# Reading an antibody interface with the Pseudomonas protease inhibitor Inh

The target was Inh, a protease inhibitor from Pseudomonas. The site on it spanned helical residues, strands and their connecting loops, and mixed acidic, polar and aromatic side chains.

Target sequence: MASSLVLPSRESLAGQWQLSSSSSPARTCVLELAAQPPMLTGDLECATELLGERPSGWEPTPDGLWLFDQQGSGLVHLNRDGAGYSVSRQQGELTLGRKSRD

Starting antibody Fv, heavy and light chains: VH: QVQLVQSGAEVKKPGSSVKVSCKASGYSYTYLNINWVRQAPGQGLEYLGIIVTVLETTNYNEKFKGRVTITADKSTSTAYMELSSLRSEDTAVYYCARLKGVDGGGPKDYAVWGQGTMVTVSS VL: DVVMTQSPLSLPVTLGQPASISCRSSQSLVTSVGKNKLYWFQQRPGQSPRRLIYQASKRDSGVPDRFSGSGSGTDFTLKISRVEAEDVGVYYCMQDYQYPFTFGQGTKLEIK

Co-folded model of the target and the binder:
């Protein structure tokens, strides 16, 4: 059958990421993506400001990544964009990128 | 297309426990978010709590904390609610429900309620 | 807990006439991006509840357009532009802004 996108493992994506929005370019939220359970931690107050709702978790999809609220409901789906993820919204472009190693 | 099917009615004595099941059909386990809500005869809706299987978390209404336990079995797509130390005031219809999905109305944003399970607590 | 207060609790209405149900929350339910975390459910006699409205104003699939929701922050309204016999039942607002989720007391709609 035709090839499909490879679903990245949670383990391969776990670690530190930066969430930012084009409408608040000075605001960058450092988040920790845990592998198991797939909890989202870090600067969640910052993330709440950018998302409008408090995120609690994440899950990869073949074409992107979901951020979830406390009830496990999706808040936003970000699409694959190079080594990270992005999506355009009415409020501006939302970007999730790996935090560089020091 | 998604249905929540609950176990049958139960009659219980005070001080005992009840465990109600809620099976999701036609739905992936990954997005299983099951809320529990009850309704005493002639009364309004009362929220008990939730299990969020994708995050492996539960959250209980503090009113019922210590008496209510919510669990899930991935392999059967079934959630369970157990209420202990039953009293006559616990007589109610118990519903499982998915109250929301993906915020913003996408194909995964739906609500569905189980048919309800009558639990009668009498001496 | 967020207290949800509905009025009226009993709403007799003549077939074909409009109906309006109010829901007030003890705190704001609007997020910083303008989402109102407010829902309306309908429970027909002998049935499980059914979601009608999410985010204060958005109708679920299959809900007739005679139902509309409005409001923001702490004050919300469900309107039925022309009541039909099938609309008899109890209507509940619910918030999911913060845990635990809470319901209003319910508004019983009856045909007079």
């Amino acid at each position: 059958m035709a090839s499909s996108l490879v679903l990245p493992s949670r383990e391969s994506l776990a670690g530190q990421w930066q969430l930012s929005s084009s409408s608040s370019p000075a605001r960058t939220c450092v988040l920790e993506l845990a592998a198991q359970p797939p909890m989202l931690t870090g600067d969640l107050e910052c993330a709440t400001e950018l998302l409008g709702e408090r995120p609690s978790g994440w899950e990869p999809t073949p074409d992107g990544l979901w951020l979830f609220d406390q009830q496990g409901s999706g808040l936003v789906h970000l699409n694959r964009d190079g080594a990270g993820y992005s999506v355009s919204r009415q409020q501006g472009e939302l970007t999730l990128g790996r935090k560089s190693r020091d | 297309q998604v249905q929540l099917v609950q176990s049958g009615a139960e009659v219980k004595k005070p001080g005992s426990s009840v465990k109600v099941s809620c099976k999701a059909s036609g739905y992936s386990y990954t997005y299983l978010n099951i809320n529990w809500v009850r309704q005493a005869p002639g009364q309004g809706l009362e929220y008990l709590g939730i299990i969020v299987t994708v995050l492996e978390t539960t959250n209980y209404n503090e009113k019922f904390k210590g008496r209510v336990t919510i669990t899930a079995d991935k392999s059967t797509s079934t959630a369970y609610m157990e209420l202990s130390s039953l009293r006559s005031e616990d007589t109610a219809v118990y519903y499982c429900a998915r109250l929301k999905g993906v915020d913003g109305g996408g194909p995964k944003d739906y609500a569905v309620w189980g048919q309800g399970t009558m639990v009668t607590v009498s001496s | 807990d967020v207290v949800m207060t509905q009025s009226p609790l009993s709403l007799p209405v003549t077939l074909g006439q409009p109906a309006s149900i109010s829901c007030r929350s003890s705190q704001s339910l609007v997020t910083s991006v303008g989402k109102n975390k407010l829902y309306w459910f309908q429970q027909r006699p002998g049935q499980s509840p059914r979601r009608l409205i999410y985010q204060a104003s958005k109708r679920d699939s299959g809900v007739p357009d005679r139902f509309s929701g409005s409001g923001s922050g702490t004050d919300f309204t469900l309107k039925i532009s022309r009541v039909e016999a099938e609309d008899v039942g109890v209507y509940y607002c619910m918030q999911d802004y913060q845990y635990p989720f809470t319901f209003g007391q319910g508004t019983k709609l009856e045909i007079k």

No experiment stands behind these structures or binding outcomes; all are computed predictions. Residues are numbered sequentially along each chain, without an antibody numbering scheme. Each design was made from, and compared with, the best one so far, called the working design.

## The heavy-chain loops around the target's Phe68 and Gln71

The first design changed heavy leucine 55 to histidine, leucine 99 to serine and lysine 100 to tryptophan, and was predicted to bind worse. Heavy Leu55 had rested on the target's Ser56, while heavy Leu99 had no lasting contact. Heavy Lys100 had formed a salt bridge with the target's Asp69 and lain against Gln71 and Ser73. The variant could not be placed reliably. Losing the charge pair was a plausible cost, but the mutations could not be judged separately.

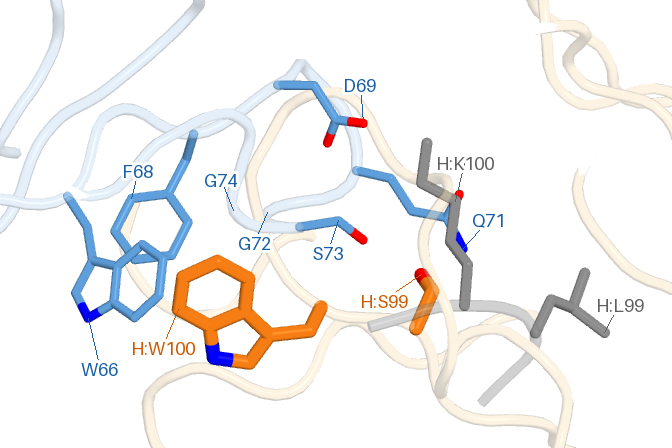
Heavy lysine 100 to tryptophan and leucine 99 to serine are overlaid on the earlier pose, with old side chains gray, new ones orange and target residues, including Asp69, Gln71 and Ser73, blue. Here and below, any dashes link polar atoms that lie close in one sampled model; a bond that most other predictions lack is treated as absent in the text.

According to the model, heavy valine 54 to glycine likely diminished binding. The valine had packed against the ring of the target's Phe68. No trustworthy pose emerged, but glycine has no side chain and loosens a backbone, so it probably gave up both packing and loop rigidity.

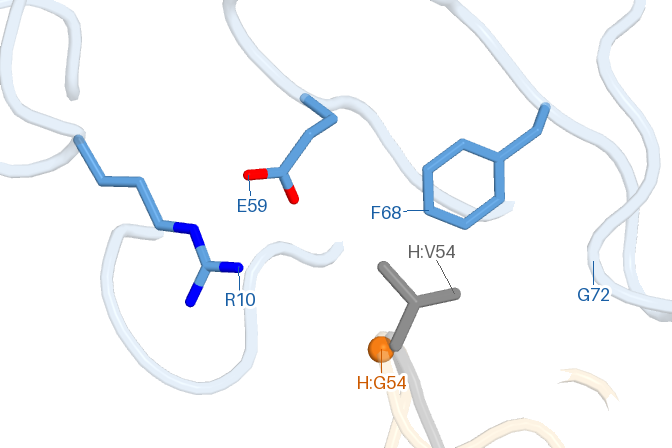
Heavy valine 54 to glycine is shown with the target's Glu59 and Phe68.

Heavy isoleucine 50 to glutamine, heavy leucine 55 to asparagine and light threonine 31 to isoleucine were together expected to make a less potent binder than the working design. Heavy Ile50 and Leu55 had touched the target's Gln71 and Ser56 respectively, and light Thr31 had only grazed its Gly52 and Glu53. Making the two heavy residues polar may have weakened their packing, though the new arrangement was uncertain.

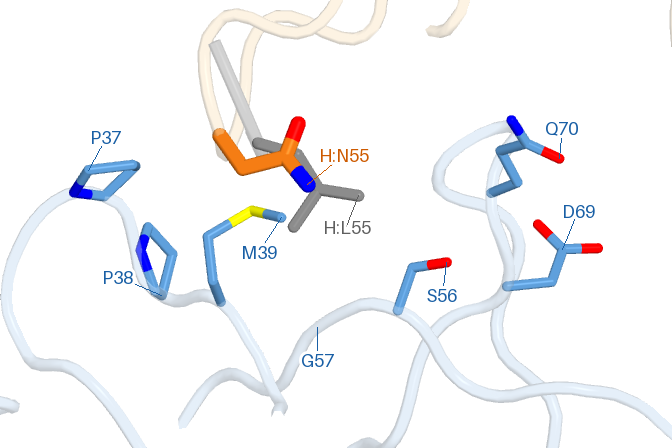
Heavy leucine 55 to asparagine is overlaid on the earlier pose near the target's Ser56, Gly57 and Gln70.

The heavy valine 52 to leucine variant was predicted to bind worse. The valine had sat against the target's Gln71, and the model could not settle on a position for the variant. Leucine is also hydrophobic but is longer and branches further out, which suggested that shape mattered here.

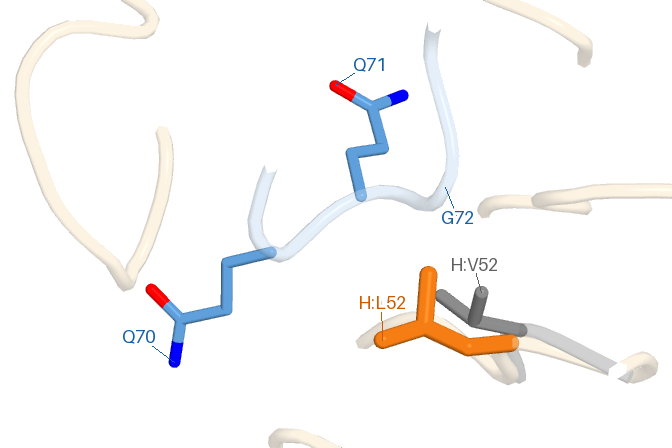
Heavy valine 52 to leucine is overlaid on the earlier pose beside the target's Gln70, Gln71 and Gly72.

By the model's account, heavy leucine 55 to asparagine with heavy glycine 101 to tyrosine likely weakened binding. The leucine had covered the target's Ser56, and the glycine had brushed its Ser73 and Gly74. A tyrosine so near that loop might have crowded it, but without a dependable structure neither mutation could be blamed alone.

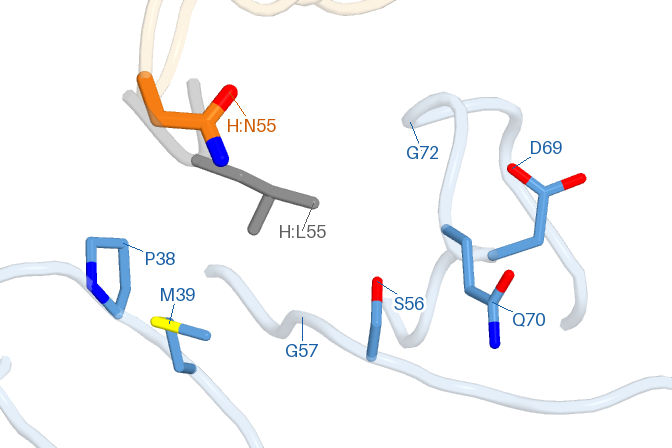
Heavy leucine 55 to asparagine is shown with the target's Met39, Ser56 and Gly57.

Changing heavy valine 54 to tyrosine and heavy glycine 101 to asparagine was expected to lower binding potency. A large ring replaced the compact contact with the target's Phe68, and a side chain appeared where glycine had skimmed its Ser73 and Gly74. Added bulk at either position may have interfered, although the new contacts remained unresolved.

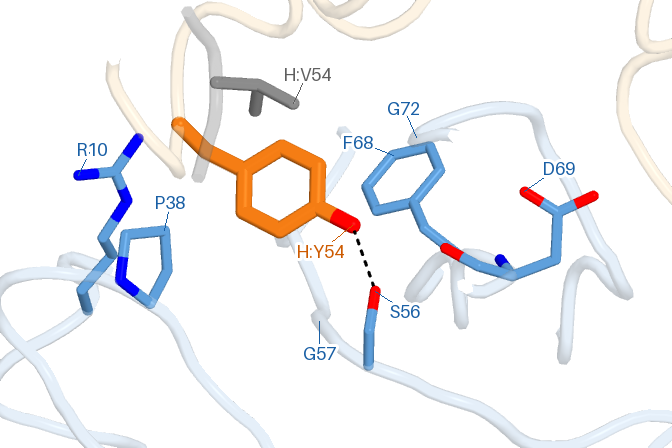
Heavy valine 54 to tyrosine is shown with the target's Pro38 and Phe68.

## The light-chain edge and the neighboring contacts at the target's Gln71

The light serine 32 to lysine variant was predicted to bind better and became the working design. The serine had made no consistent contact, and the lysine only just reached the target's Glu49 and Gly52, so general attraction to this acidic edge may have helped. Elsewhere, heavy Leu55 met the target's Gln70 and heavy Lys100 hydrogen-bonded to its Gln71, while heavy Asn33 stopped packing against its Gly72.

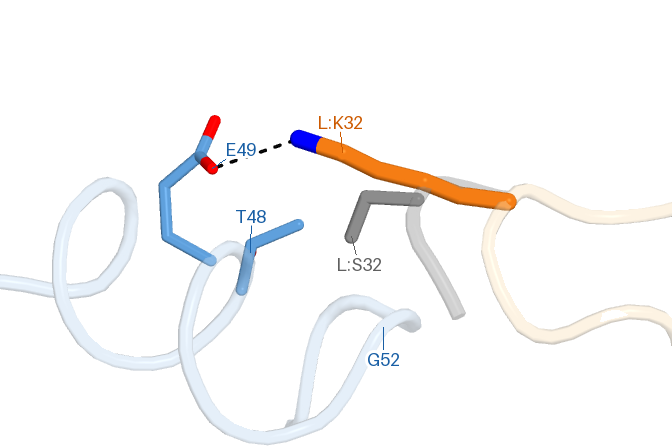
Light serine 32 to lysine is shown with the target's Thr48, Glu49 and Gly52.

The model indicated that heavy valine 52 to threonine likely diminished binding. Threonine has nearly the shape of valine, but it put a hydroxyl in place of a methyl in a side chain that had leaned on the target's Gln71. No reliable pose was found. Taken with the leucine result, this suggested a position that needed to be both compact and nonpolar.

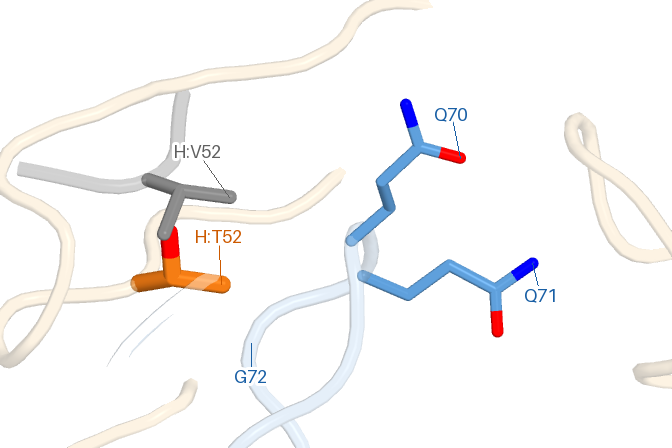
Heavy valine 52 to threonine is shown with the target's Gln70, Gln71 and Gly72.

Returning light lysine 32 to serine while changing light lysine 37 to histidine was expected to give a more potent binder, and both mutations were carried forward. Light position 32 lost its faint contacts, and light His37 replaced a salt bridge to the target's Glu53 with a hydrogen bond. The target's Gln71 gained a hydrogen bond with light Asp96 and lost the one with heavy Lys100, while light Tyr99 settled against the target's Gln70. The histidine was now the only difference from the start, and may have let the light chain seat more closely.

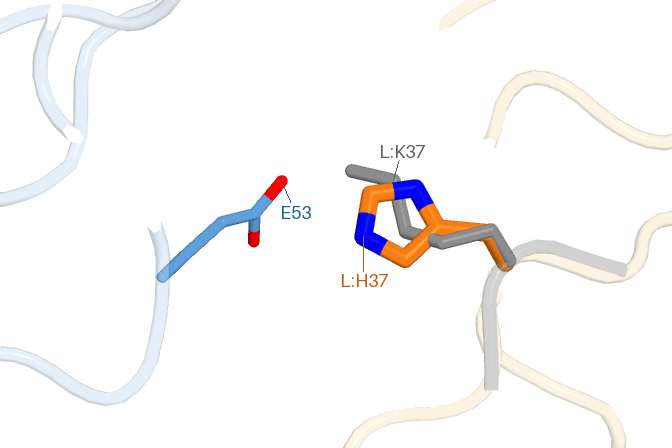
Light lysine 37 to histidine is shown with the target's Glu53, with the old binder laid onto the new pose.

## Heavy CDR3 and the loops flanking it

The heavy glycine 104 to arginine variant was predicted to bind better and was kept. Glycine had scarcely reached the target's Trp66 and Gly74, whereas arginine lay along its Thr61 and Trp66 and formed a salt bridge with its Asp63. A long side chain with a flat, positive tip plausibly suited an aromatic ring beside an acid. Heavy Glu56 also paired with the target's Arg10, heavy Val102 gained a backbone hydrogen bond with its Ser73, and heavy Tyr31 met its Phe68 as heavy Leu55 lost contact there.

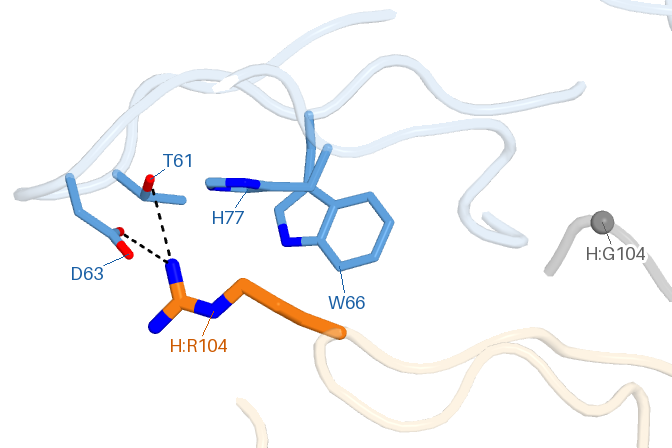
Heavy glycine 104 to arginine is shown with the target's Thr61, Asp63 and Trp66, with the old binder laid onto the new pose.

In the model, heavy leucine 55 to phenylalanine with light lysine 35 to glycine likely reduced binding sharply. Phenylalanine kept the leucine's contacts with the target's Ser56, Gly57 and Gln70 and added Met39. Glycine gave up the lysine's salt bridge to the target's Glu53 and its hydrogen bond to the Gly52 backbone. The pose shifted, and heavy Glu56 parted from the target's Arg10. The missing lysine seemed the likelier cause, though it was not tested alone.

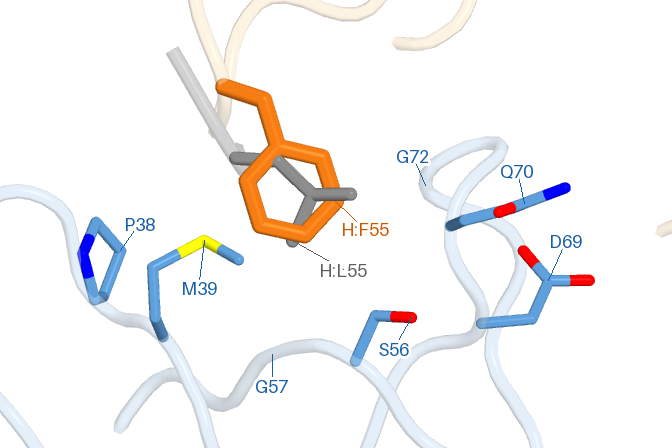
Heavy leucine 55 to phenylalanine is shown with the target's Met39, Ser56, Gly57 and Gln70.

Heavy asparagine 33 to histidine and light valine 33 to histidine were together expected to leave the binder far less potent. The heavy residue's hydrogen bond moved from the backbone of the target's Gln71 to that of Gly72. The light histidine bonded to the target's Glu49 backbone and still touched Gly52, but lost the valine's packing on Thr48 and Glu49. Heavy Val102 also lost its backbone pairing with the target's Gly74, so the larger rings may have disturbed the wider fit.

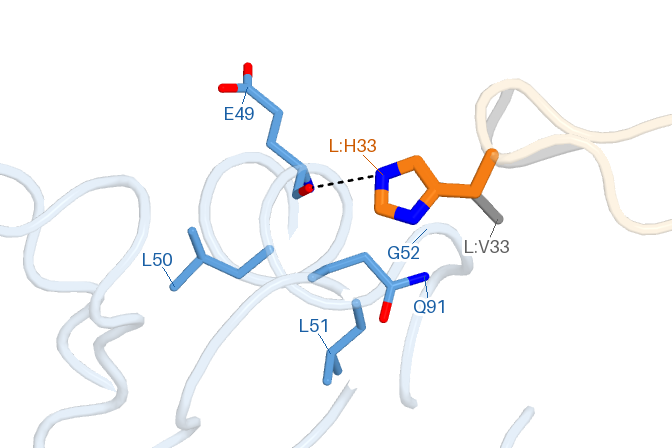
Light valine 33 to histidine is shown with the target's Glu49 and Gly52, with the old binder laid onto the new pose.

The heavy valine 54 to aspartate variant was predicted to bind worse. Valine had nestled against the target's Glu59 and Phe68, while aspartate merely brushed its Pro37 and Pro38. A carboxylate was probably a poor partner for an acid and a hydrophobic ring. Heavy Arg104 picked up contacts with both of the valine's former partners, but heavy Tyr31 left the target's Phe68 and heavy Glu56 lost its salt bridge.

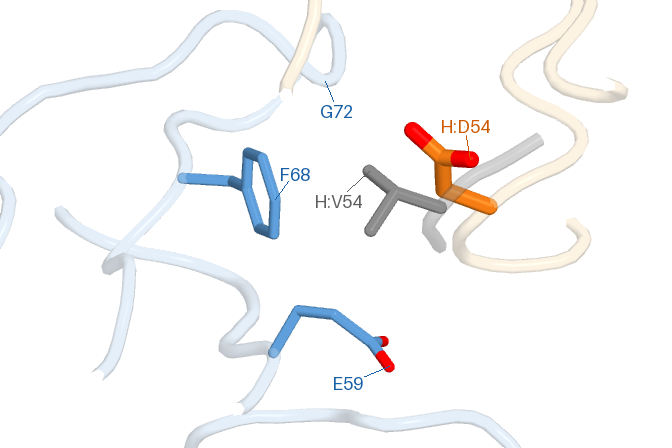
Heavy valine 54 to aspartate is shown with the target's Glu59 and Phe68.

## The periphery and the central contacts

The model suggested that light lysine 58 to isoleucine likely had little effect on binding, and the mutation was not kept. Neither side chain held a contact with the target, which fitted a position outside the interface.

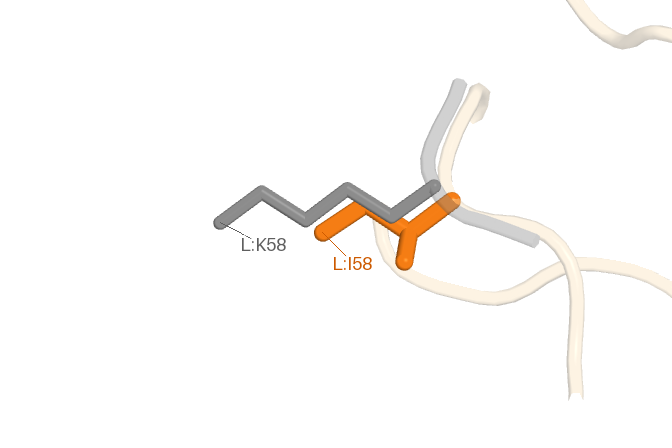
Light lysine 58 to isoleucine is shown with no target residue near enough to draw.

Changing heavy asparagine 33 to proline, isoleucine 50 to valine and arginine 104 to glycine was expected to make a far less potent binder. Proline touched the target's Gly72 but could not donate the asparagine's hydrogen bond to the Gln71 backbone. The shorter valine no longer reached Gln71, and glycine surrendered the contacts with the target's Thr61, Asp63 and Trp66. The pose shifted, and any of these losses could have contributed.

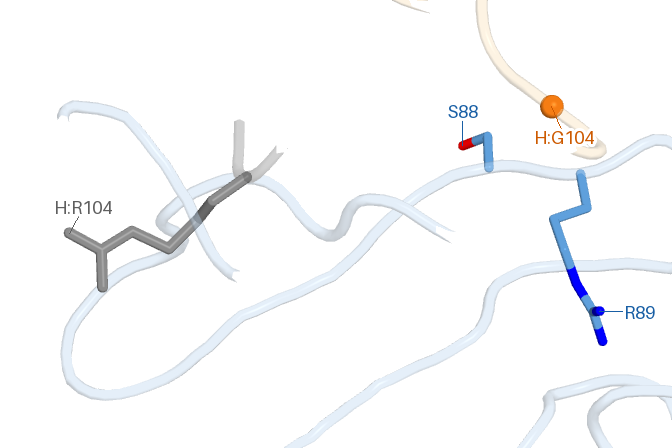
Heavy arginine 104 to glycine is shown with the target's Ser88 and Arg89, with the old binder laid onto the new pose.

The design with heavy leucine 55 to serine and heavy valine 102 to glutamine was predicted to bind far worse. The leucine had spanned the target's Ser56, Gly57 and Gln70, and the valine had made backbone hydrogen bonds with its Ser73 and Gly74. The variant had no convincing placement. Serine may have been too small, or glutamine may have unsettled the extended backbone that valine favors.

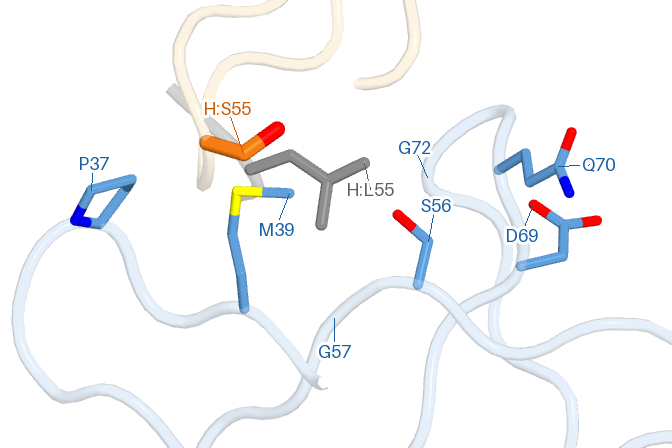
Heavy leucine 55 to serine is shown with the target's Ser56, Gly57 and Gln70.

According to the model, heavy valine 54 to tyrosine, this time alone, likely diminished binding. Tyrosine kept contact with the target's Phe68 but exchanged Glu59 for Pro38. Heavy Glu56 lost its salt bridge to the target's Arg10, and heavy Val102 lost its backbone hydrogen bonds. Accommodating the ring seemed to cost interactions elsewhere.

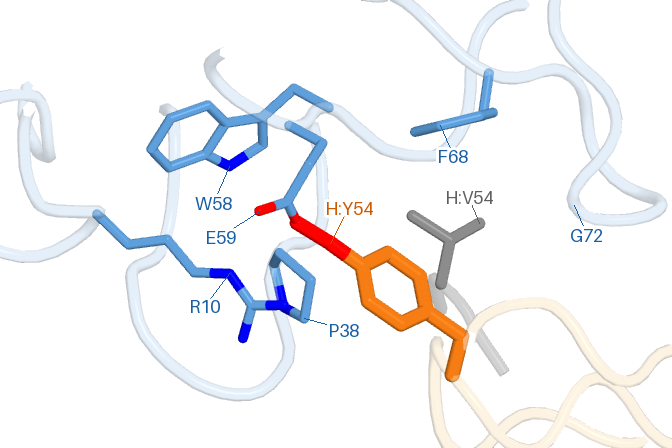
Heavy valine 54 to tyrosine is shown with the target's Arg10, Pro38, Glu59 and Phe68.

Heavy threonine 58 to isoleucine, light histidine 37 to lysine and light aspartate 60 to alanine were together expected to raise binding potency, and all were kept. Light Lys37 restored the salt bridge to the target's Glu53, while the other two positions had no stable target contact before or after. Light Ser32 gained a hydrogen bond to the target's Glu45, and heavy Lys100 and Val102 packed against its Ser73 and Gly74 respectively, though heavy Arg104 left its Thr61. Because histidine had earlier fared better than lysine, the salt bridge alone did not explain the result.

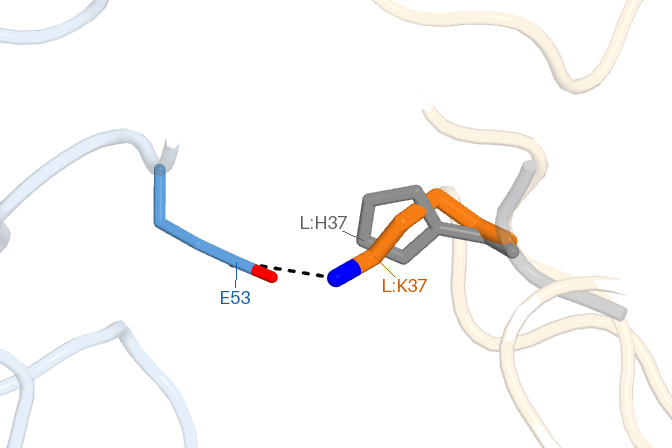
Light histidine 37 to lysine is shown with the target's Glu53.

## The whole interface

That last design was the best overall, with a confidently modelled interface and far better predicted binding than the start. Its net mutations were heavy threonine 58 to isoleucine, heavy glycine 104 to arginine and light aspartate 60 to alanine.

Final sequence: VH: QVQLVQSGAEVKKPGSSVKVSCKASGYSYTYLNINWVRQAPGQGLEYLGIIVTVLETINYNEKFKGRVTITADKSTSTAYMELSSLRSEDTAVYYCARLKGVDRGGPKDYAVWGQGTMVTVSS VL: DVVMTQSPLSLPVTLGQPASISCRSSQSLVTSVGKNKLYWFQQRPGQSPRRLIYQASKRASGVPDRFSGSGSGTDFTLKISRVEAEDVGVYYCMQDYQYPFTFGQGTKLEIK

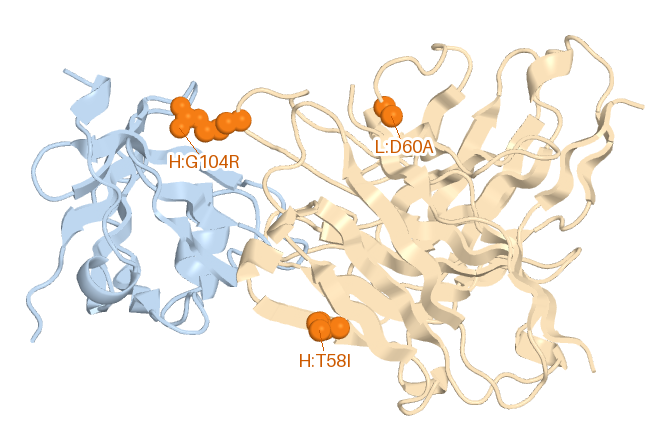
The final complex is shown with the target pale blue, the binder pale orange and the side chains that differ from the start as orange spheres.

The predictions favored positive side chains facing the target's acids: heavy Arg104 at Asp63, Trp66 and His77, heavy Lys100 at Asp69 and Glu53, and light Lys35 at Glu53. Light position 37 engaged the same glutamate as either lysine or histidine. The target's Gln71 was enclosed by heavy Ile50, heavy Val52 and light Phe101, with hydrogen bonds from heavy Asn33 and light Asp96, while heavy Val102 held the target's Ser73 and Gly74 through backbone bonds.

The clearest predicted preference for compact, nonpolar side chains was at heavy positions 52 and 54, where valine outranked every replacement tried. Combined mutations argued more tentatively for keeping heavy Asn33, Leu55 and Gly101 and light Val33. On these predictions, the things to avoid were extra bulk at snug contacts, polar groups in place of hydrophobic packing, and the removal of positive charges paired with the target's acids.